Nanobody replacements against a Flavobacteriaceae outer membrane beta-barrel protein

The target is an outer membrane protein beta-barrel domain-containing protein from Flavobacteriaceae.

Target sequence: MKSKLYWILILALALNLNAQESKFDIEANFPIAIGDNFLGDNHNGIIDLGINYRFLQKEILNLGVSANFGFFKNTKSGATDQNQLFDVKTIPIQPRLFAEFNIPNLEKLRPQVGIGYSILIFNADWADNRDDELPADIDDSEEGFNFNLGIAYDLSEKFFLQAQYDFVKIRVENGVPDISYNTNINILKFGIGYKL

Starting nanobody, numbered sequentially: QVQLQESGGGLVQAGGSLRLSCAASGRTDRLLAMAWFRQTPGKEREFVAAILLNPVSTLYADSVKGRLTISRGNAKNTVSLQMNVLKPDDTAVYYCAAYRYLRGDVFSYWGQGTQVTVSS

Folding the sequences together gives this model.
């Protein structure tokens, strides 16, 4: 009881410190991997969560940093009964620096552009036919440059809709051929944000 | 690619034992696991046992649990299937499989199979 109250007080203090001119918002998106590439061909998007922080807010331009955390599940692993041994997931982590534009006479509409980095974490575990006594947790990762385009539409003072496009250029390793199928990833995101 | 060579099959009487071995060669980087499957003519291939290579972890079909043991072999990228108290129902072609993990995909590779025959 007392330790939980202590954490509540720490959280309350942190929220007061964030009540200044700087603005945070959070977002939840449905991510869709598209195009003829390894992610688009083999993965279904489940959810993408993000946080944004604007450190500079001017009449026509806002600057900020953001991070997004995605979750994709592979639905085409090997496409044989034997590959039912494994369940595979892809988790993008995407830190970005972004610019957001306030258009005169269109204040509800906020175009965005960003650059950053994407870290794709790949995880494999035993699938449904496994013995639950046997842990399996195999991790791997690849990473690369991230370019982002977006547009937000304010529904109210607190809520906005958005569409985002991420281009990721992966630096391939471990004998993977350096071709666009393996390096060029495209993700569409559609979601809702909440201004804190 | 990954090439697999099975060995150790043969004819044995019911209640007997056999030890199958499988060695993987070629592109063996990022091997995740190796497994044994078996197939009786006219039936679909069925799972027998699997082993993760690092860290070691095993999985068995219910029909073979307690009688068959999968383990890493002495040589690199080698697995063994110790088969005890064999029954005529264990008669099948036994296939070794290897699984290579890359970029959120698991690729499967298969051996030619080795015949196990358990006589009454």

All structures and binding effects here are computed rather than measured, and reflect how a structure prediction model judges the interface.

The first step, R103N in the binder's CDR3, ranks worse than the starting design, which serves as the reference until something outranks it. R103 lies against target F38, E142, V176 and N182, with a salt bridge to E142 and hydrogen bonding to N182. With asparagine the model cannot place the binder reliably, perhaps because a short amide cannot span this patch.

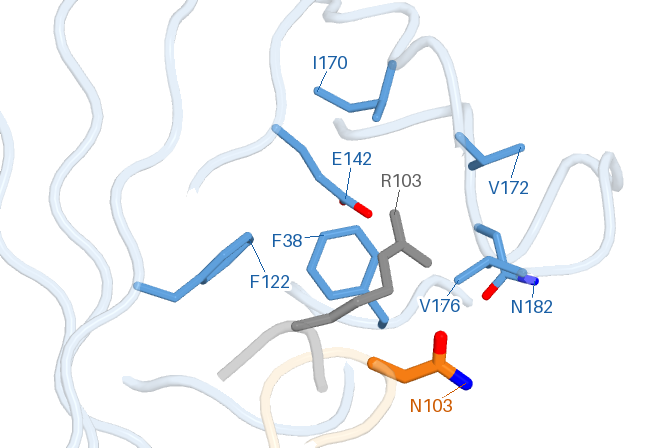
R103N, laid onto the earlier design's pose near target F38, E142, V176 and N182, with the old side chain gray, the new one orange and target residues blue. Throughout, dashed lines are the polar contacts of just the one model drawn; the text goes by what most predictions agree on, which may be fewer bonds.

S57A, in CDR2, is computed to be unfavorable. The serine only grazes target W126, L134 and P135, yet the alanine variant has no dependable pose. Such faint contacts do not explain the result.

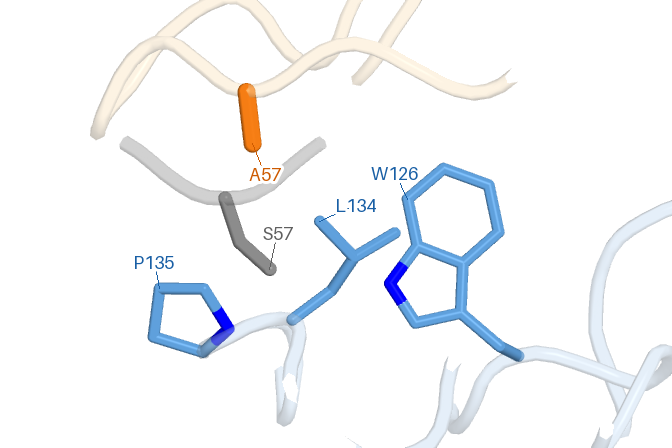
S57A beside target W126, L134 and P135.

R103K is expected to give a weaker binder. Lysine keeps the positive charge that pairs with target E142, but the docking becomes uncertain, so charge alone seems insufficient here.

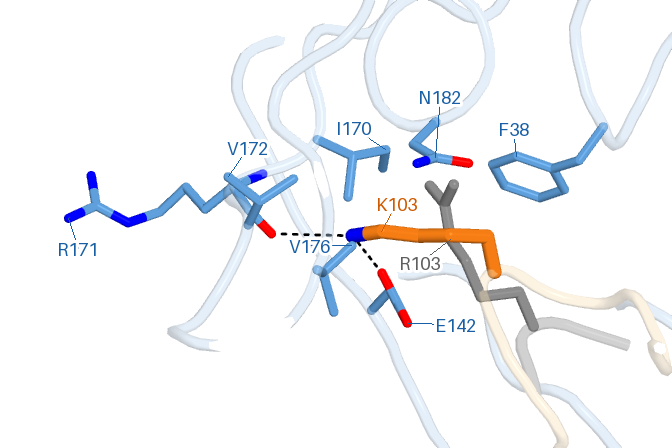
R103K among target F38, E142, V176 and N182.

Next door in CDR3, G104H ranks worse. The glycine's backbone hydrogen-bonds to target N74, and no convincing complex emerges with histidine. A side chain may crowd the site or disfavor the backbone shape that this bond needs.

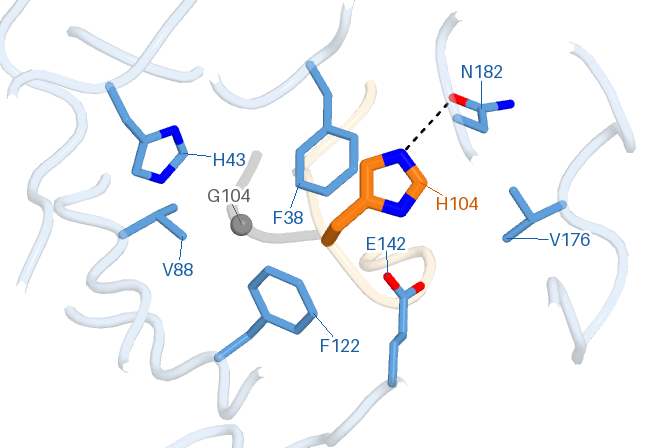
G104H with target F38, H43, V88 and F122.

The next step combines L32F, L52K, R103L and S108Y, and it ranks better, becoming the new reference. In CDR1, F32 touches target F86 and I138, as the leucine did. In CDR2, K52 keeps contact with target F86 and W126 and adds a salt bridge to D137, a natural fit for lysine's greasy stem and charged tip. L103 gives up arginine's polar bonds but still covers target F38, E142, V176 and N182. Further along CDR3, Y108 rests on target N83, where serine only brushed T80.

Elsewhere, binder D105 gains a hydrogen bond to target N42, while binder Y101 loses its bonds to the backbone of target F122 and N123. No single replacement can take the credit, but the salt bridge from position 103 appears dispensable in this combination.

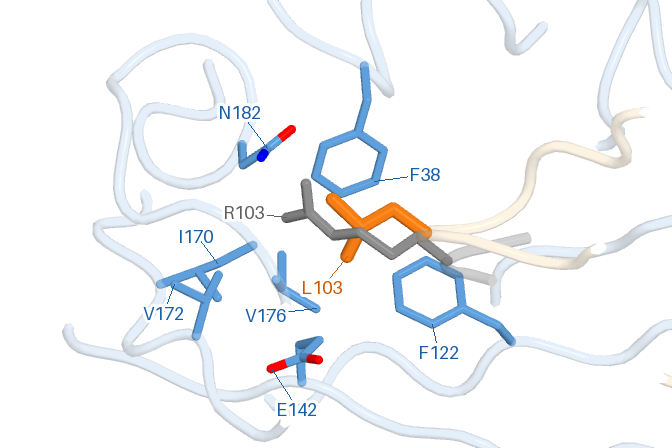
R103L surrounded by target F38, F122, E142, V176 and N182.

A50F, in CDR2, is computed to be unfavorable. Alanine sits against target W126, and phenylalanine also reaches F86 and L134. However, binder A33, F47 and K52 lose their contacts with target F86, L85 and W126, respectively. The ring seems to make room for itself at its neighbors' expense.

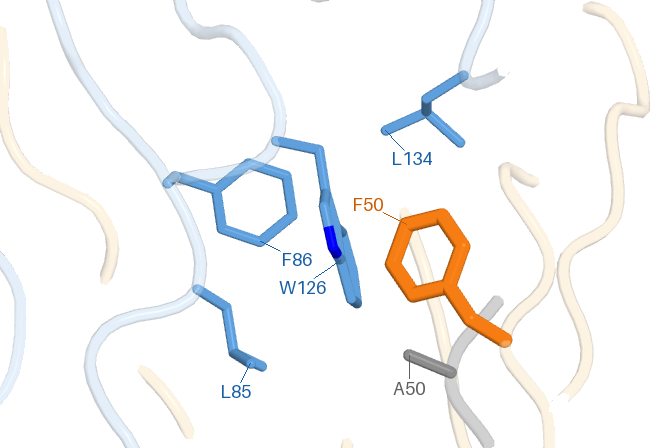
A50F near target L85, F86, W126 and L134.

Together, R27L, R30K, A50S and L103V rank far worse. In the reference's CDR1, R27 has no steady partner, while R30 forms a salt bridge with target D140 and a hydrogen bond to the N174 backbone. Binder A50 meets target W126, and binder L103 covers the patch around target F38. The variant cannot be placed with confidence, and the loss cannot be assigned to any one replacement.

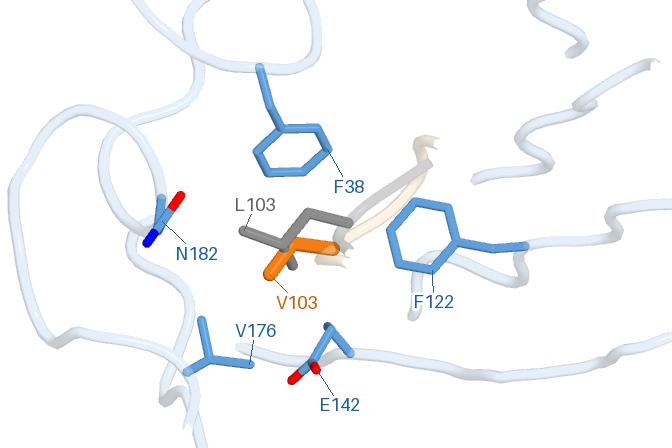
L103V with target F38, F122, E142, V176 and N182.

With L103D alone, the design is expected to be a much weaker binder. Leucine's packing gives way to an uncertain pose. Aspartate would put a negative charge beside target E142 and the nonpolar F38 and V176, probably a poor match for both kinds of neighbor.

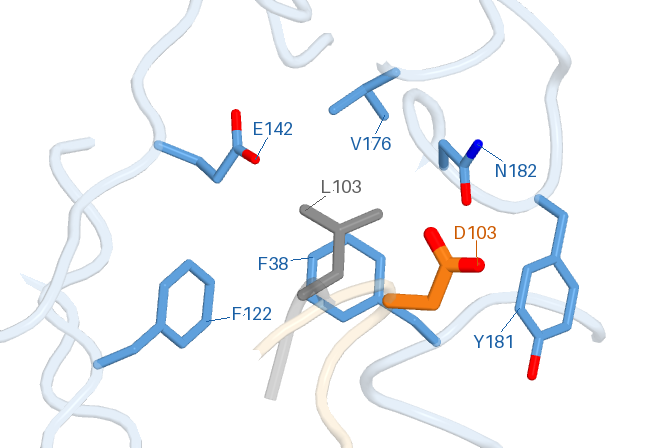
L103D near target F38, E142, V176, Y181 and N182.

G104N ranks far worse. As with histidine, the model no longer finds a reliable binding mode. Two different side chains faring poorly suggests that the backbone contact with target N74 relies on glycine's small size or flexibility.

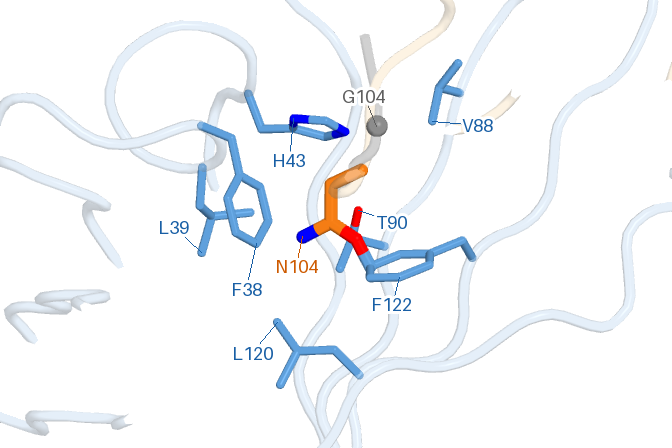
G104N beside target F38, H43, V88, T90 and F122.

F32L, restoring the original CDR1 residue, is computed to be strongly favorable and gives the new reference. Phenylalanine touched target F86 and I138, whereas leucine touches F86 and A124. Binder R30 gains a salt bridge to target E142, and binder R27 and K52 gain hydrogen bonds to the backbones of target G175 and A124, respectively. The smaller side chain may let these loops settle closer. The earlier combination therefore probably improved despite L32F, which shows the value of retesting bundled replacements singly.

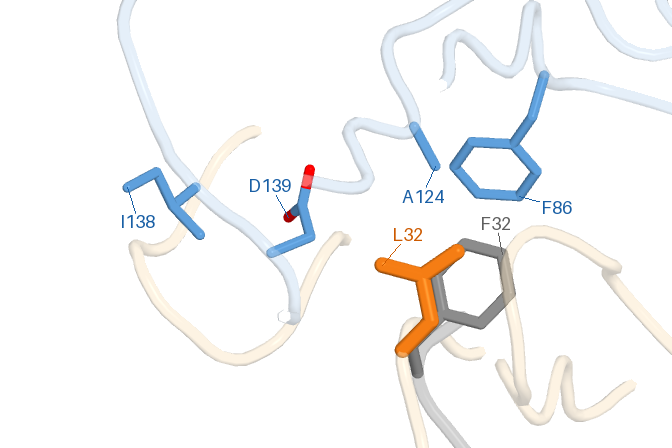
F32L among target F86, A124, I138 and D139.

S57Q ranks far worse. In this reference, S57 hydrogen-bonds to target W126. Glutamine lies against W126 and P135 without that bond. The salt bridges from binder R30 to target E142 and from binder K52 to target D139 also disappear, as does the bond from binder R27 to target G175. Taken with the alanine result, this hints that the position suits a small hydroxyl group.

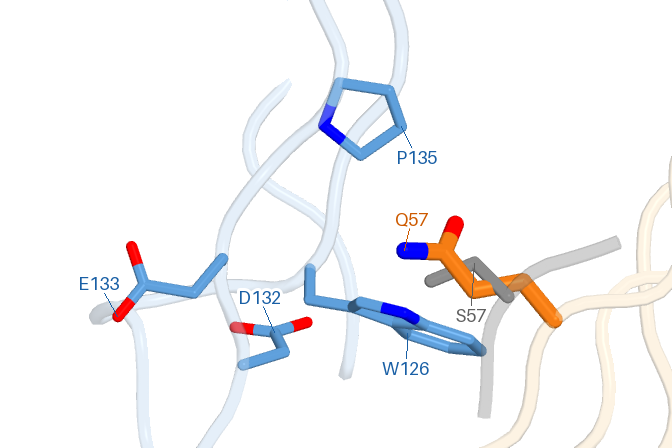
S57Q next to target W126, D132, E133 and P135.

L103S is computed to be strongly unfavorable. Serine offers little to replace leucine's contact with target F38, E142, V176 and N182, and the binder's placement becomes unreliable. Across the variants, this site seems to favor reach combined with a broad packing surface, which leucine and arginine supply better than short residues or slender lysine.

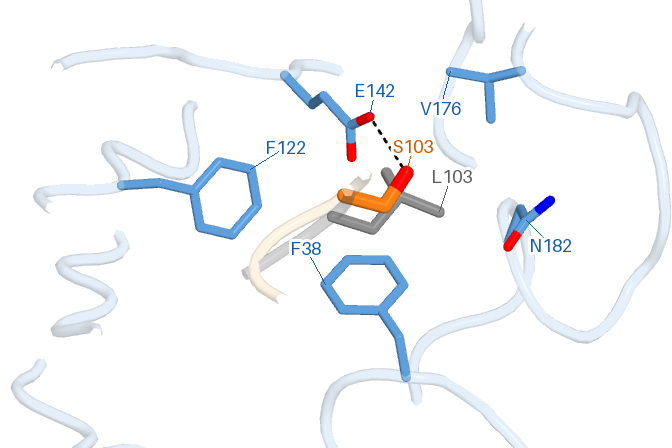
L103S with target F38, F122, E142, V176 and N182.

Y101L, in CDR3, is expected to make a stronger binder and is carried into the reference. Tyrosine contacted target V88, F122, A124, D139 and D140 and hydrogen-bonded to the N123 backbone. Leucine retains only V88, D139 and D140, while binder L32 gains contact with target D139. A more compact side chain may fit more easily, though the contacts alone do not clearly explain the gain.

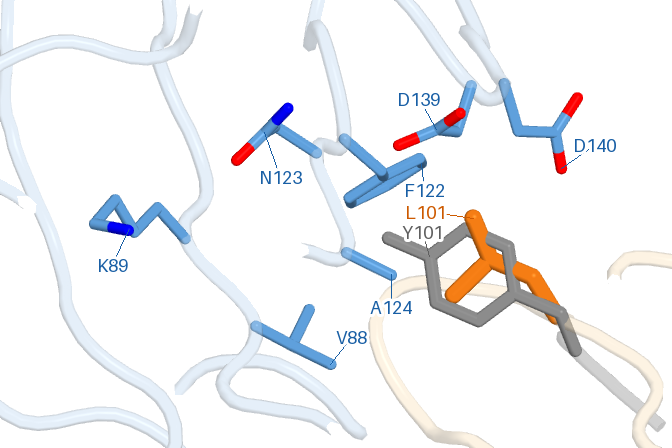
Y101L near target V88, F122, N123, A124, D139 and D140.

L32W ranks far worse. Tryptophan touches target F86, A124 and D139 just as leucine does, but binder K52 comes off target F86, binder Y99 loses its hydrogen bond to the target N83 backbone, and binder D105 loses its salt bridge to target K76. As with phenylalanine, aromatic bulk here seems to disturb the surrounding interface.

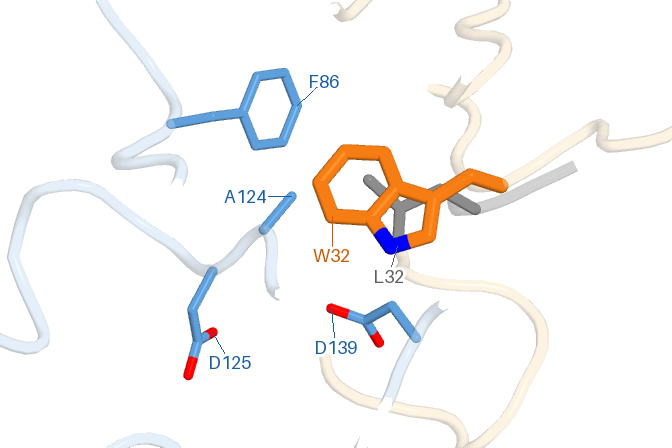
L32W beside target F86, A124, D125 and D139.

T58M, in CDR2, ranks about the same, so the reference keeps threonine. Either side chain only skims target W126, consistent with a peripheral position.

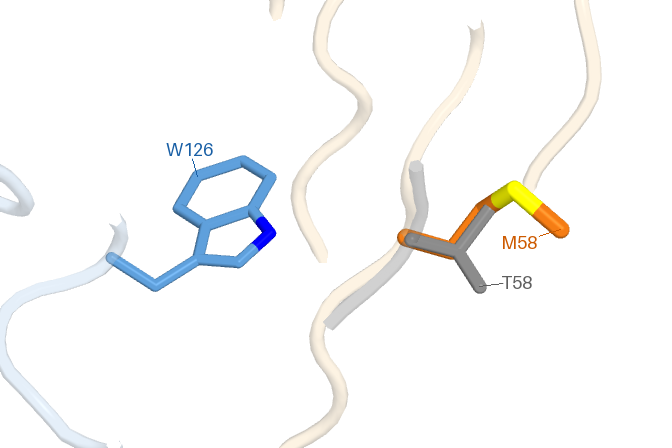
T58M alongside target W126.

The best design overall carries L52K, Y101L, R103L and S108Y. It ranks far better than the start, and its interface is predicted with confidence.

Final sequence: QVQLQESGGGLVQAGGSLRLSCAASGRTDRLLAMAWFRQTPGKEREFVAAIKLNPVSTLYADSVKGRLTISRGNAKNTVSLQMNVLKPDDTAVYYCAAYRLLLGDVFYYWGQGTQVTVSS

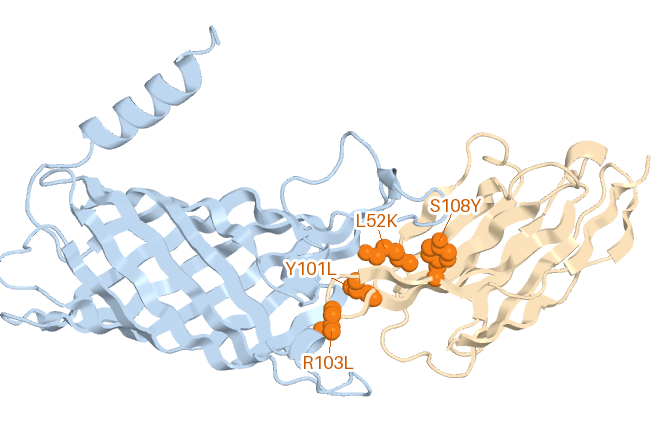
The whole final complex, with the target pale blue, the binder pale orange and side chains that differ from the start as orange spheres.

For this target, the predictions favor a binder that surrounds target F86 and W126 without crowding them. On the binder, that means leucine at 32, alanine at 50 and serine at 57, with K52 lying across both rings and reaching target D139. In CDR3 they favor leucine at 101 against target V88, leucine at 103 against target F38 and V176, and glycine at 104 for the backbone bond to target N74.

Polar contacts complete the modelled interface, although none of the following is tested in isolation: binder R30 with target D140 and E142, binder D105 with target N42, N74 and K76, and binder Y99 and Y108 around target D81 and N83. The predictions argue against aromatic bulk at binder positions 32 and 50, alanine or glutamine at 57, lysine or short polar residues at 103, and giving up the glycine at 104.